Target, a bacterial ABM domain-containing protein: MYGLIGRMLSVDGQRDALLDLLLEGTGEMPGCVSYIVARDPKDPNGIWITEVWETQAHHMASLKLPAVQTTIAKARPIIAGFAERFETEPVLRS

Starting binder, a nanobody: DVQLQASGGGSVQAGGSLRLSCVASQNILPNANMGWYRQVPGSQRERVALINVRRTKYAGSVEGRFTISRDNAKNSIYLQMNNLKPEDSAVYYCRAHSFATYWGQGTQVTVSS

Here is the predicted structure of the unmutated complex.
């Protein structure tokens, strides 16, 4: 299992538009176990993204999917930056 | 496919200065989180400095001597290393992260007493 916990920052006033793009573009990704986007309640531009993948290679391959590429292209002008990023080893309930 | 190219390493005497550069092969994304790491043989890579849209952070051992900076127009980051010490000798790696994490090849820094 390969996990990611990251915080992305939107341009002012564009957080919900960025959330909508992320949810549209990540619906069907091979090897994705979980993909959760959340508002940061302490930062009006902050988005937390919690991801679980079968392997790191599945995560890297997902970035080449046409739907993901389209989402990245639409999101670029409303992403202000990338902040925290943590790699994890998820443990699933048996 | 994104490649990071680190350069500017070399040999200097203690108290000297070096400036490392890291250039990305293509525009990764606006304001990617970027950083410098270093590794001595037999040890894990340690974070030396990072820069994101909000702030810079430094390892305590280099604070006040090293400065990270970014030039988004050139897809580059830099590490200005002043008052170098023998314990700063290591292979230095640049890292960028956006939707994925990318590592550069190392550049050797050697500080002699």
């Amino acid at each position: 299992m390969y996990g990611l916990i990251g915080r992305m920052l939107s341009v002012d006033g564009q957080r919900d538009a960025l959330l909508d793009l992320l949810l549209e573009g990540t619906g069907e990704m091979p090897g994705c176990v979980s993909y959760i986007v959340a508002r940061d309640p302490k930062d009006p531009n902050g988005i937390w993204i919690t991801e679980v993948w079968e392997t790191q290679a599945h995560h890297m391959a997902s970035l080449k999917l046409p739907a993901v590429q389209t989402t990245i292209a639409k999101a670029r002008p409303i992403i202000a930056g990338f902040a925290e990023r943590f790699e994890t080893e998820p443990v699933l309930r048996s | 496919d994104v490649q990071l190219q680190a350069s500017g390493g070399g040999s200097v005497q203690a108290g000297g200065s070096l400036r490392l550069s890291c250039v990305a092969s293509q525009n990764i994304l606006p304001n990617a989180n970027m950083g410098w790491y270093r590794q001595v043989p037999g040890s894990q890579r340690e974070r030396v400095a990072l820069i994101n849209v909000r702030r810079t952070k430094y390892a305590g051992s280099v604070e006040g001597r090293f400065t990270i900076s970014r030039d988004n127009a050139k897809n580059s980051i830099y590490l200005q290393m002043n008052n170098l010490k023998p314990e700063d000798s290591a292979v230095y790696y640049c890292r960028a992260h956006s939707f994925a994490t990318y590592w550069g090849q190392g550049t050797q820094v050697t500080v002699s007493s």

Residues are numbered sequentially along each chain, without an antibody numbering scheme. The site on the target took in helical residues such as L22, M60, L63, I72 and R76, strand residues such as M8, L9 and F82, and the loop from A83 to R85. Every structure and binding outcome here was predicted by computation, not measured.

Mutations are always in the nanobody. Each mutant was made from, and compared with, the reference, meaning the best design so far.

## Mutant 1: V53L + H97F

V53, in CDR2, lay against the target's L9 and G81, and H97, in CDR3, against its R85. For this variant, predicted affinity declined. No reliable bound arrangement emerged, so there were no contacts to explain the loss or assign it to either mutation.

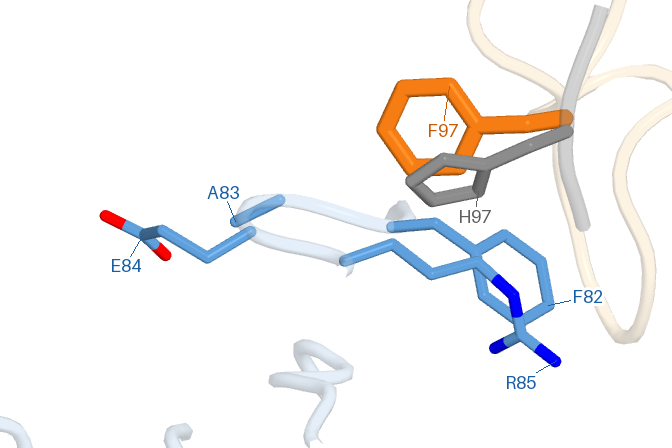
H97F beside target F82 to R85, with the old side chain gray, the new one orange and target residues blue. Throughout, dashed lines are the polar contacts of just the one model drawn; the discussion ignores those that don't recur across predictions.

## Mutant 2: N31I + F99W

N31, in CDR1, hydrogen-bonded to the target's A80 backbone, while F99, in CDR3, sat among its M8, L63, I72, I79 and F82. The thing to know about this pair is that it greatly strengthened the predicted interaction, and it became the reference.

I31 rested against target R76 and I79 to F82, pairing backbone to backbone with F82, while the nanobody's L29 lost its contacts. W99 kept phenylalanine's hydrophobic neighbors and also reached L22. Both mutations plausibly buried more nonpolar surface, though this mutant could not divide the credit.

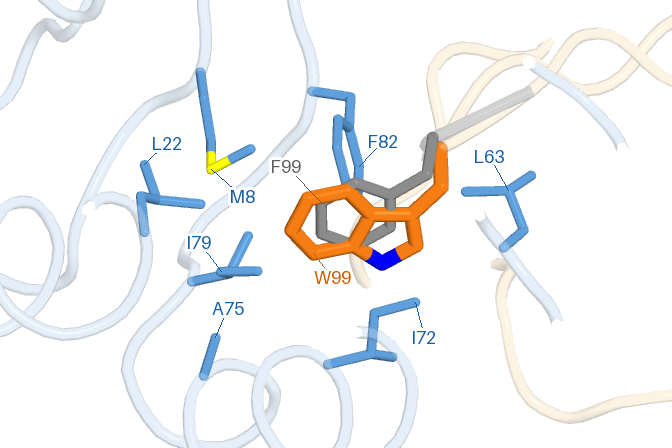
F99W among target M8, L22, L63, I72, I79 and F82.

## Mutant 3: A32V + V53I

A32 only grazed the target's F82, and V53 now lightly brushed its L9, A80 and G81. Basically, A32V + V53I pushed predicted binding sharply downward. Neither larger side chain found a firm contact, and the nanobody's I31 lost target R76. Extra bulk may have nudged the loops, but the contacts hardly explained so large a drop.

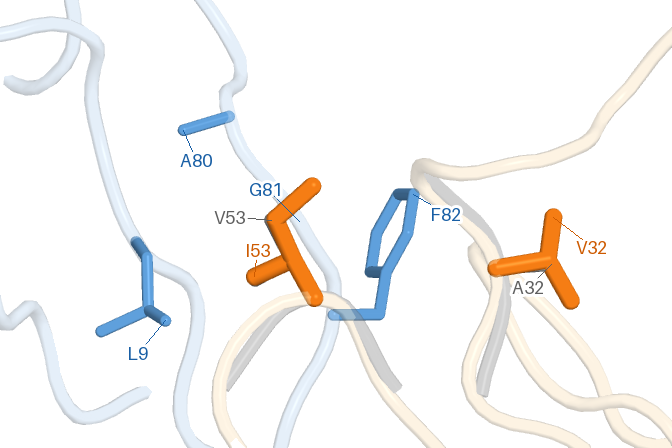
V53I and A32V near target L9, A80, G81 and F82.

## Mutant 4: W99F

W99 occupied the pocket formed by the target's M8, L22, L63, I72, I79 and F82. With phenylalanine restored, modelled affinity fell. The smaller ring no longer reached L22 or L63, suggesting that it underfilled the pocket. This isolated tryptophan as a contributor to the earlier gain.

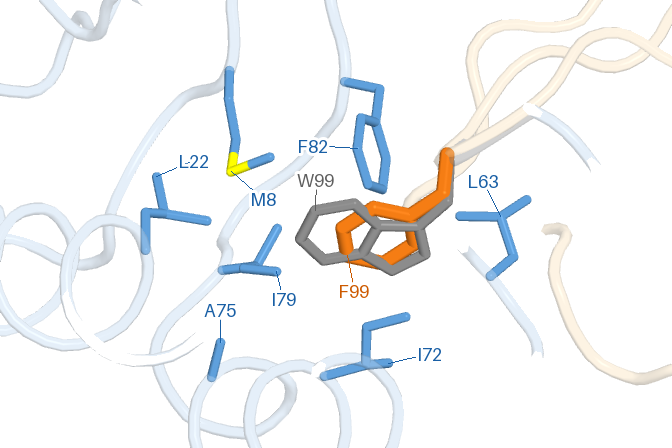
W99F among target M8, L22, L63, I72, I79 and F82.

## Mutant 5: R55G + W99G

R55, in CDR2, made only glancing contact with the target's E84, and W99 filled the hydrophobic pocket. These mutations greatly weakened the predicted interaction, leaving no dependable model of the complex. Glycine would empty the pocket and loosen the loop, making W99G the likelier cause, although R55G was not tested alone.

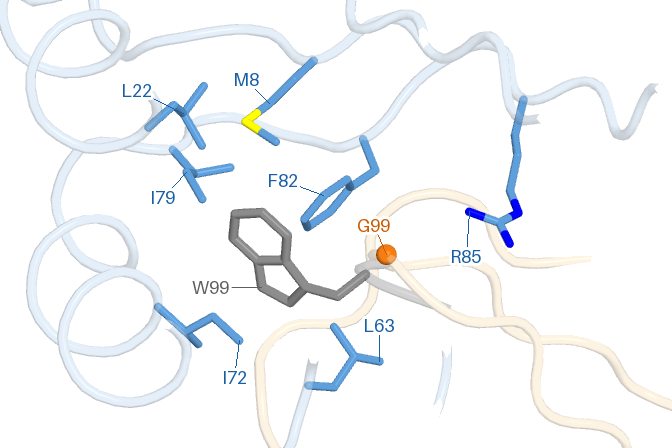
W99G laid onto the reference's pose, with target M8, L22, L63, I72 and F82.

## Mutant 6: W99L

W99 again began with its rings between the target's helices and strands, touching L22, L63 and F82 among others. Leucine drove computed binding far down, and the nanobody could not be placed with confidence. Being hydrophobic was evidently not enough: the pocket seemed to need a broad, flat aromatic side chain.

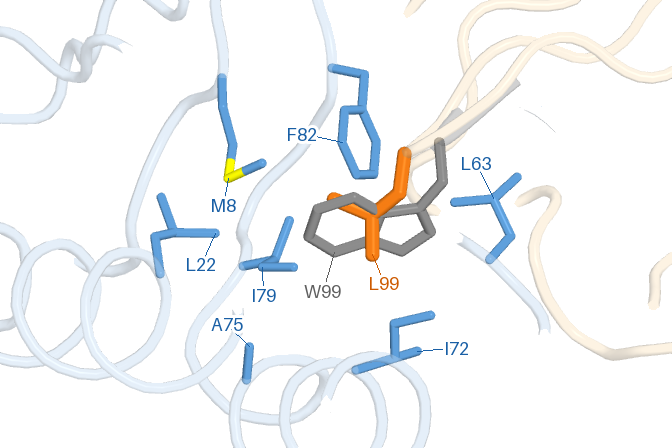
W99L with target M8, L22, L63, I72, I79 and F82.

## Mutant 7: I31Q

I31 lay along the target's R76 and I79 to F82. For the I31Q variant, predicted affinity held about steady, and the reference was kept. Glutamine preserved the backbone pairing with F82 and hydrogen-bonded to the backbones of R76 and I79. Those polar contacts probably made up for lost nonpolar packing.

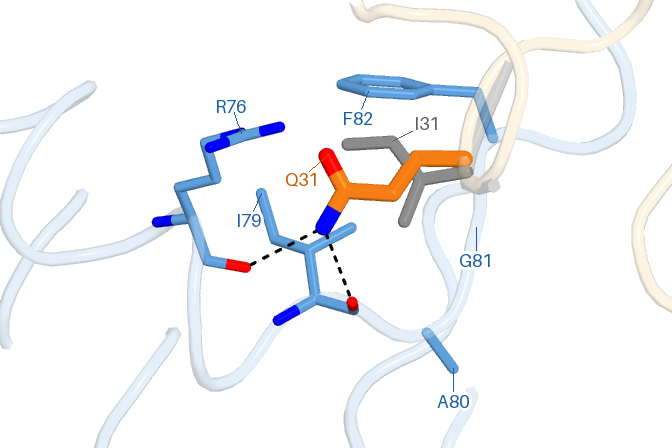
I31Q beside target R76 and I79 to F82.

## Mutant 8: V53T + R54Y

V53 skimmed the target's L9, A80 and G81. R54 touched target L9 and formed a salt bridge with D43, despite lying near the like-charged R7. Together, the mutations weakened the modelled interaction.

T53 hydrogen-bonded to the A80 backbone and Y54 still touched L9, but the salt bridge was gone. That charge pair may have been worth more than the new hydrogen bond, though neither mutation was isolated.

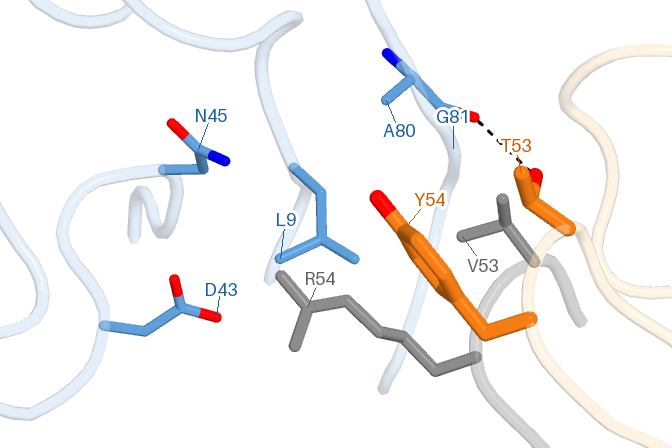
R54Y and V53T near target L9, D43, N45, A80 and G81.

## Mutant 9: H97D

H97 leaned against the target's R85. Basically, H97D pushed predicted binding upward, and this mutant became the reference.

D97 stayed against R85 and added a hydrogen bond to its backbone. The nanobody's N33 traded a hydrogen bond to target A83 for packing against A83 and E84, and framework Y37 hydrogen-bonded to E84. A short acidic side chain probably let this region seat better. Its charge may also have suited the arginine, although no salt bridge appeared.

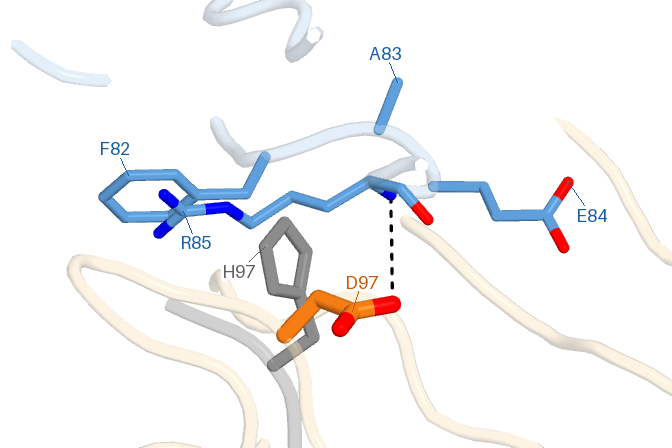
H97D beside target F82, A83, E84 and R85.

## Mutant 10: N52K + W99L

N52, in CDR2, sat at the fringe of the target's F82 to E84. W99 filled its pocket, now touching target A75 too, and made backbone hydrogen bonds to H59 and R85. Expected affinity declined steeply, and no trustworthy pose was found. W99L alone had done the same earlier, so it probably sufficed here, and lysine offered no rescue.

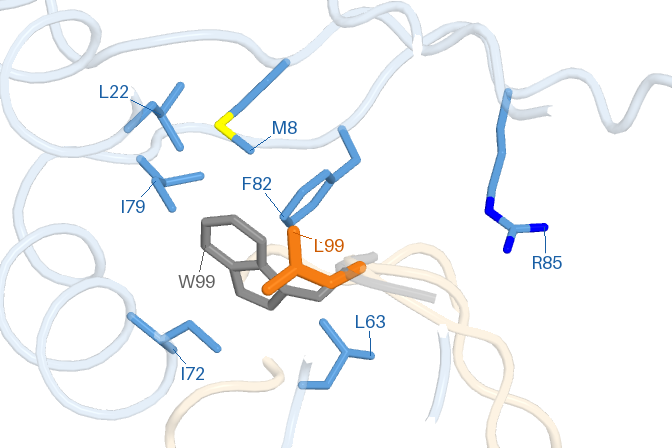
W99L with target M8, L22, L63, I72, F82 and R85.

## Mutant 11: T101P

T101, in CDR3, had only slight contact with the target's R85 and E87. The thing to know about T101P is that it strengthened the predicted interaction, making this the new reference.

Proline nestled against target L4 and E87. Nearby, the nanobody's R95 gained a salt bridge with E87, D97 met E84, and Y102 reached M60. Proline restricts the backbone, so it may have held CDR3 in a shape that presented these neighbors well.

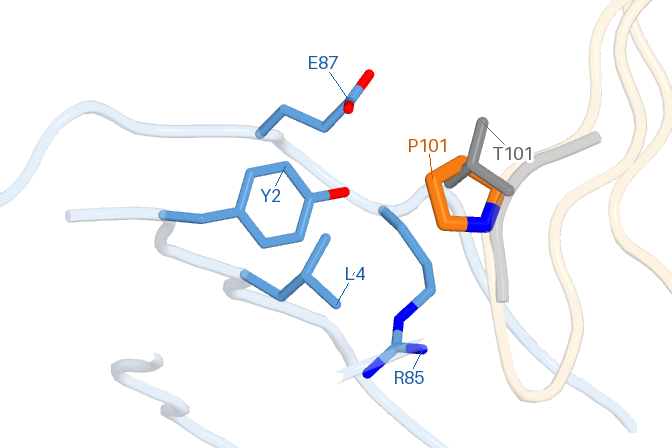
T101P beside target Y2, L4, R85 and E87.

## Mutant 12: I31L + D97G

I31 touched the target's R76 and A80 to F82, while D97 lay against its E84 and R85 and hydrogen-bonded to the R85 backbone. This pair sent predicted binding a long way down, with no credible complex to inspect. Glycine would remove the aspartate's side-chain contacts and make CDR3 more flexible. Since position 31 had tolerated glutamine, D97G was the stronger suspect, but leucine was not cleared.

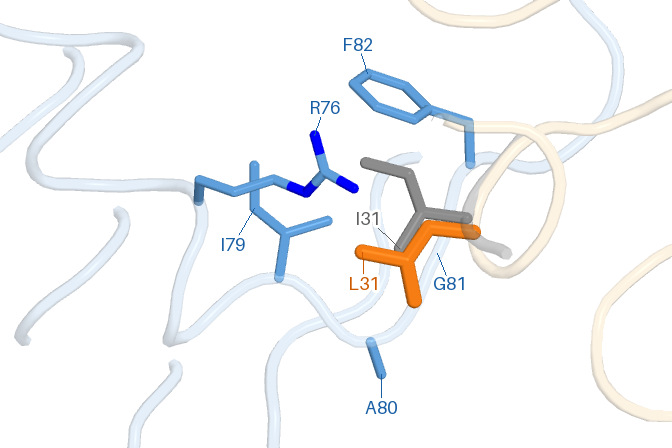
I31L laid onto the reference's pose, with target R76 and I79 to F82.

## Mutant 13: R95Q + Y102I

R95 formed a salt bridge with the target's E87 and a hydrogen bond to its R85 backbone, and Y102 rested on its M60. For this variant, computed affinity dropped heavily.

Neither new residue kept a lasting contact. The nanobody's D97 gained a salt bridge with target R85, but framework R47 lost one with E84. Removing both a charge partner and an aromatic contact probably undermined the ends of CDR3, in unknown shares.

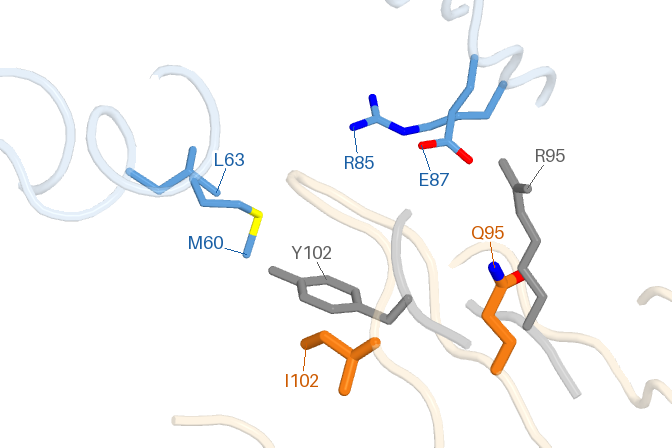
R95Q and Y102I near target M60, L63, R85 and E87.

## Mutant 14: I31N + K57S

I31 lay over the target's R76 and A80 to F82, whereas K57, in CDR2, had no consistent partner. The two mutations weakened the predicted interaction.

N31 kept the F82 backbone pairing, touched G81 and hydrogen-bonded to the I79 backbone, but no longer packed against R76, A80 or F82. S57 stayed out of contact. Asparagine may have fitted this spot less well, though an indirect effect of K57S remained possible.

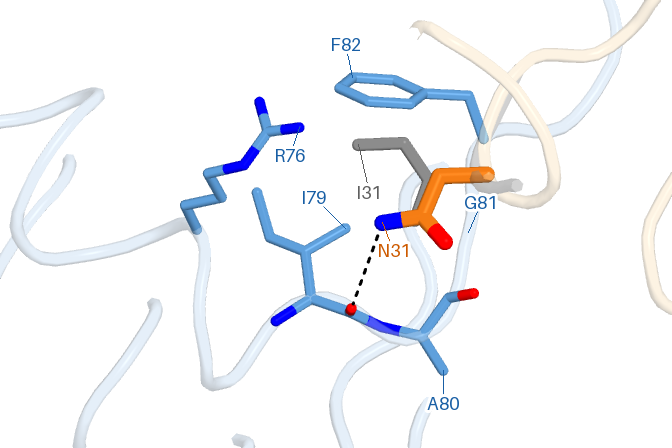
I31N beside target R76 and I79 to F82.

## Mutant 15: I31T

I31 again started against the target's R76 and A80 to F82. Basically, I31T moved predicted binding nowhere, and the reference stood. Threonine retained A80, G81 and the F82 backbone pairing, while the nanobody's W99 lost its hydrogen bond to target H59. Branched like isoleucine, threonine apparently preserved enough of the fit.

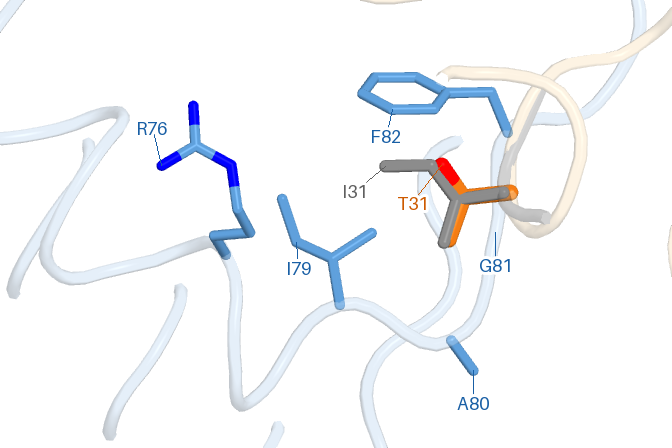
I31T beside target R76 and I79 to F82.

## Mutant 16: I31W + N33I

I31 bordered the target's R76 and A80 to F82, and N33, also in CDR1, met its A83 and E84. For this variant, modelled affinity declined.

W31 kept R76 and F82 but left A80 and G81, while I33 spread along F82 to R85. The nanobody's R47 and D97 lost their links to target E84, and R95 its hydrogen bond to R85. The added bulk may have disturbed this polar network.

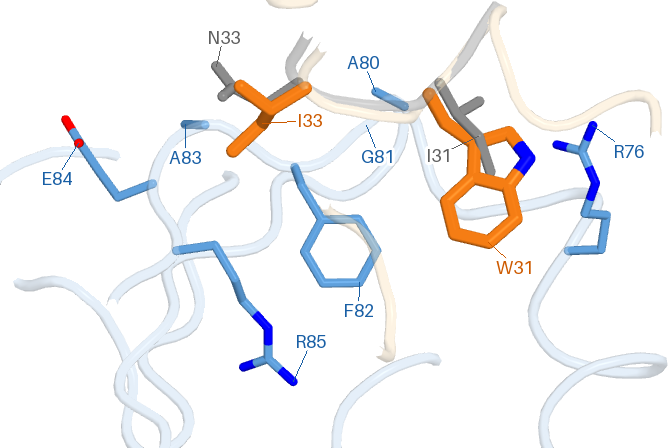
I31W and N33I along target R76 and A80 to R85.

## Mutant 17: N33M + S98M

N33 sat against the target's A83 and E84. S98, in CDR3, touched its F82 and made a backbone hydrogen bond to R85. The two methionines weakened the predicted interaction.

M98 kept serine's contacts and M33 reached R85, but the same R47, R95 and D97 links disappeared, although the nanobody's R55 gained a salt bridge with target E84. Both mutants with a hydrophobic residue at 33 showed these losses, pointing to that position without isolating it.

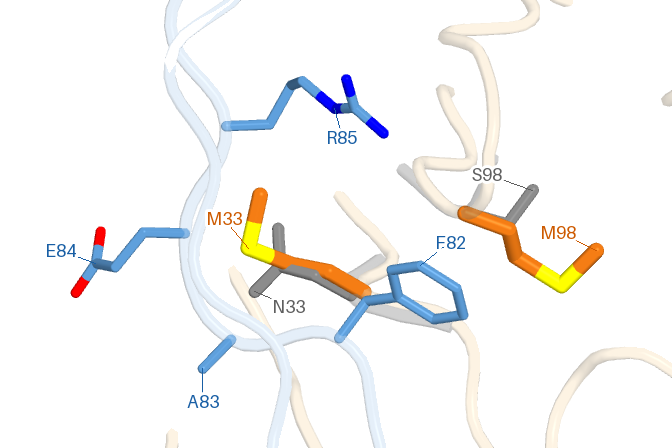
N33M and S98M beside target F82 to R85.

## What the target wants

The best design was mutant 11, which carried N31I + H97D + F99W + T101P. It was predicted to bind far better than the start, with a confidently modelled interface.

Final sequence: DVQLQASGGGSVQAGGSLRLSCVASQNILPIANMGWYRQVPGSQRERVALINVRRTKYAGSVEGRFTISRDNAKNSIYLQMNNLKPEDSAVYYCRADSWAPYWGQGTQVTVSS

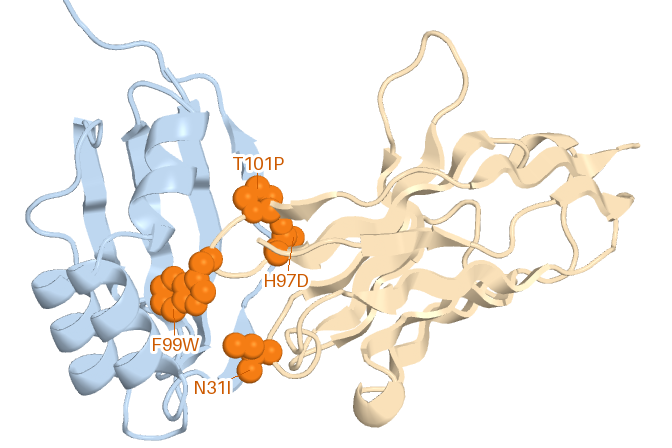
The final complex, with the target pale blue, the nanobody pale orange and side chains that differ from the start as orange spheres.

Above all, the predictions favored a large aromatic anchor at nanobody position 99, filling the pocket lined by target M8, L22, L63, I72, A75, I79 and F82. Tryptophan did best, phenylalanine worse and leucine far worse.

Along the target's E84 to E87, they favored a polar network built from the nanobody's D97, R95, Y37 and R47, with proline at 101 against target L4. Keeping Y102 on target M60 and R54 paired with D43 also looked prudent, though each was changed only alongside another residue.

Position 31 was more forgiving: isoleucine, threonine and glutamine served about equally, each keeping the backbone pairing with target F82. The predictions argued against shrinking the anchor and, less firmly because the mutations came in pairs, against glycine at 97 or added hydrophobic bulk at 32, 33 and 53.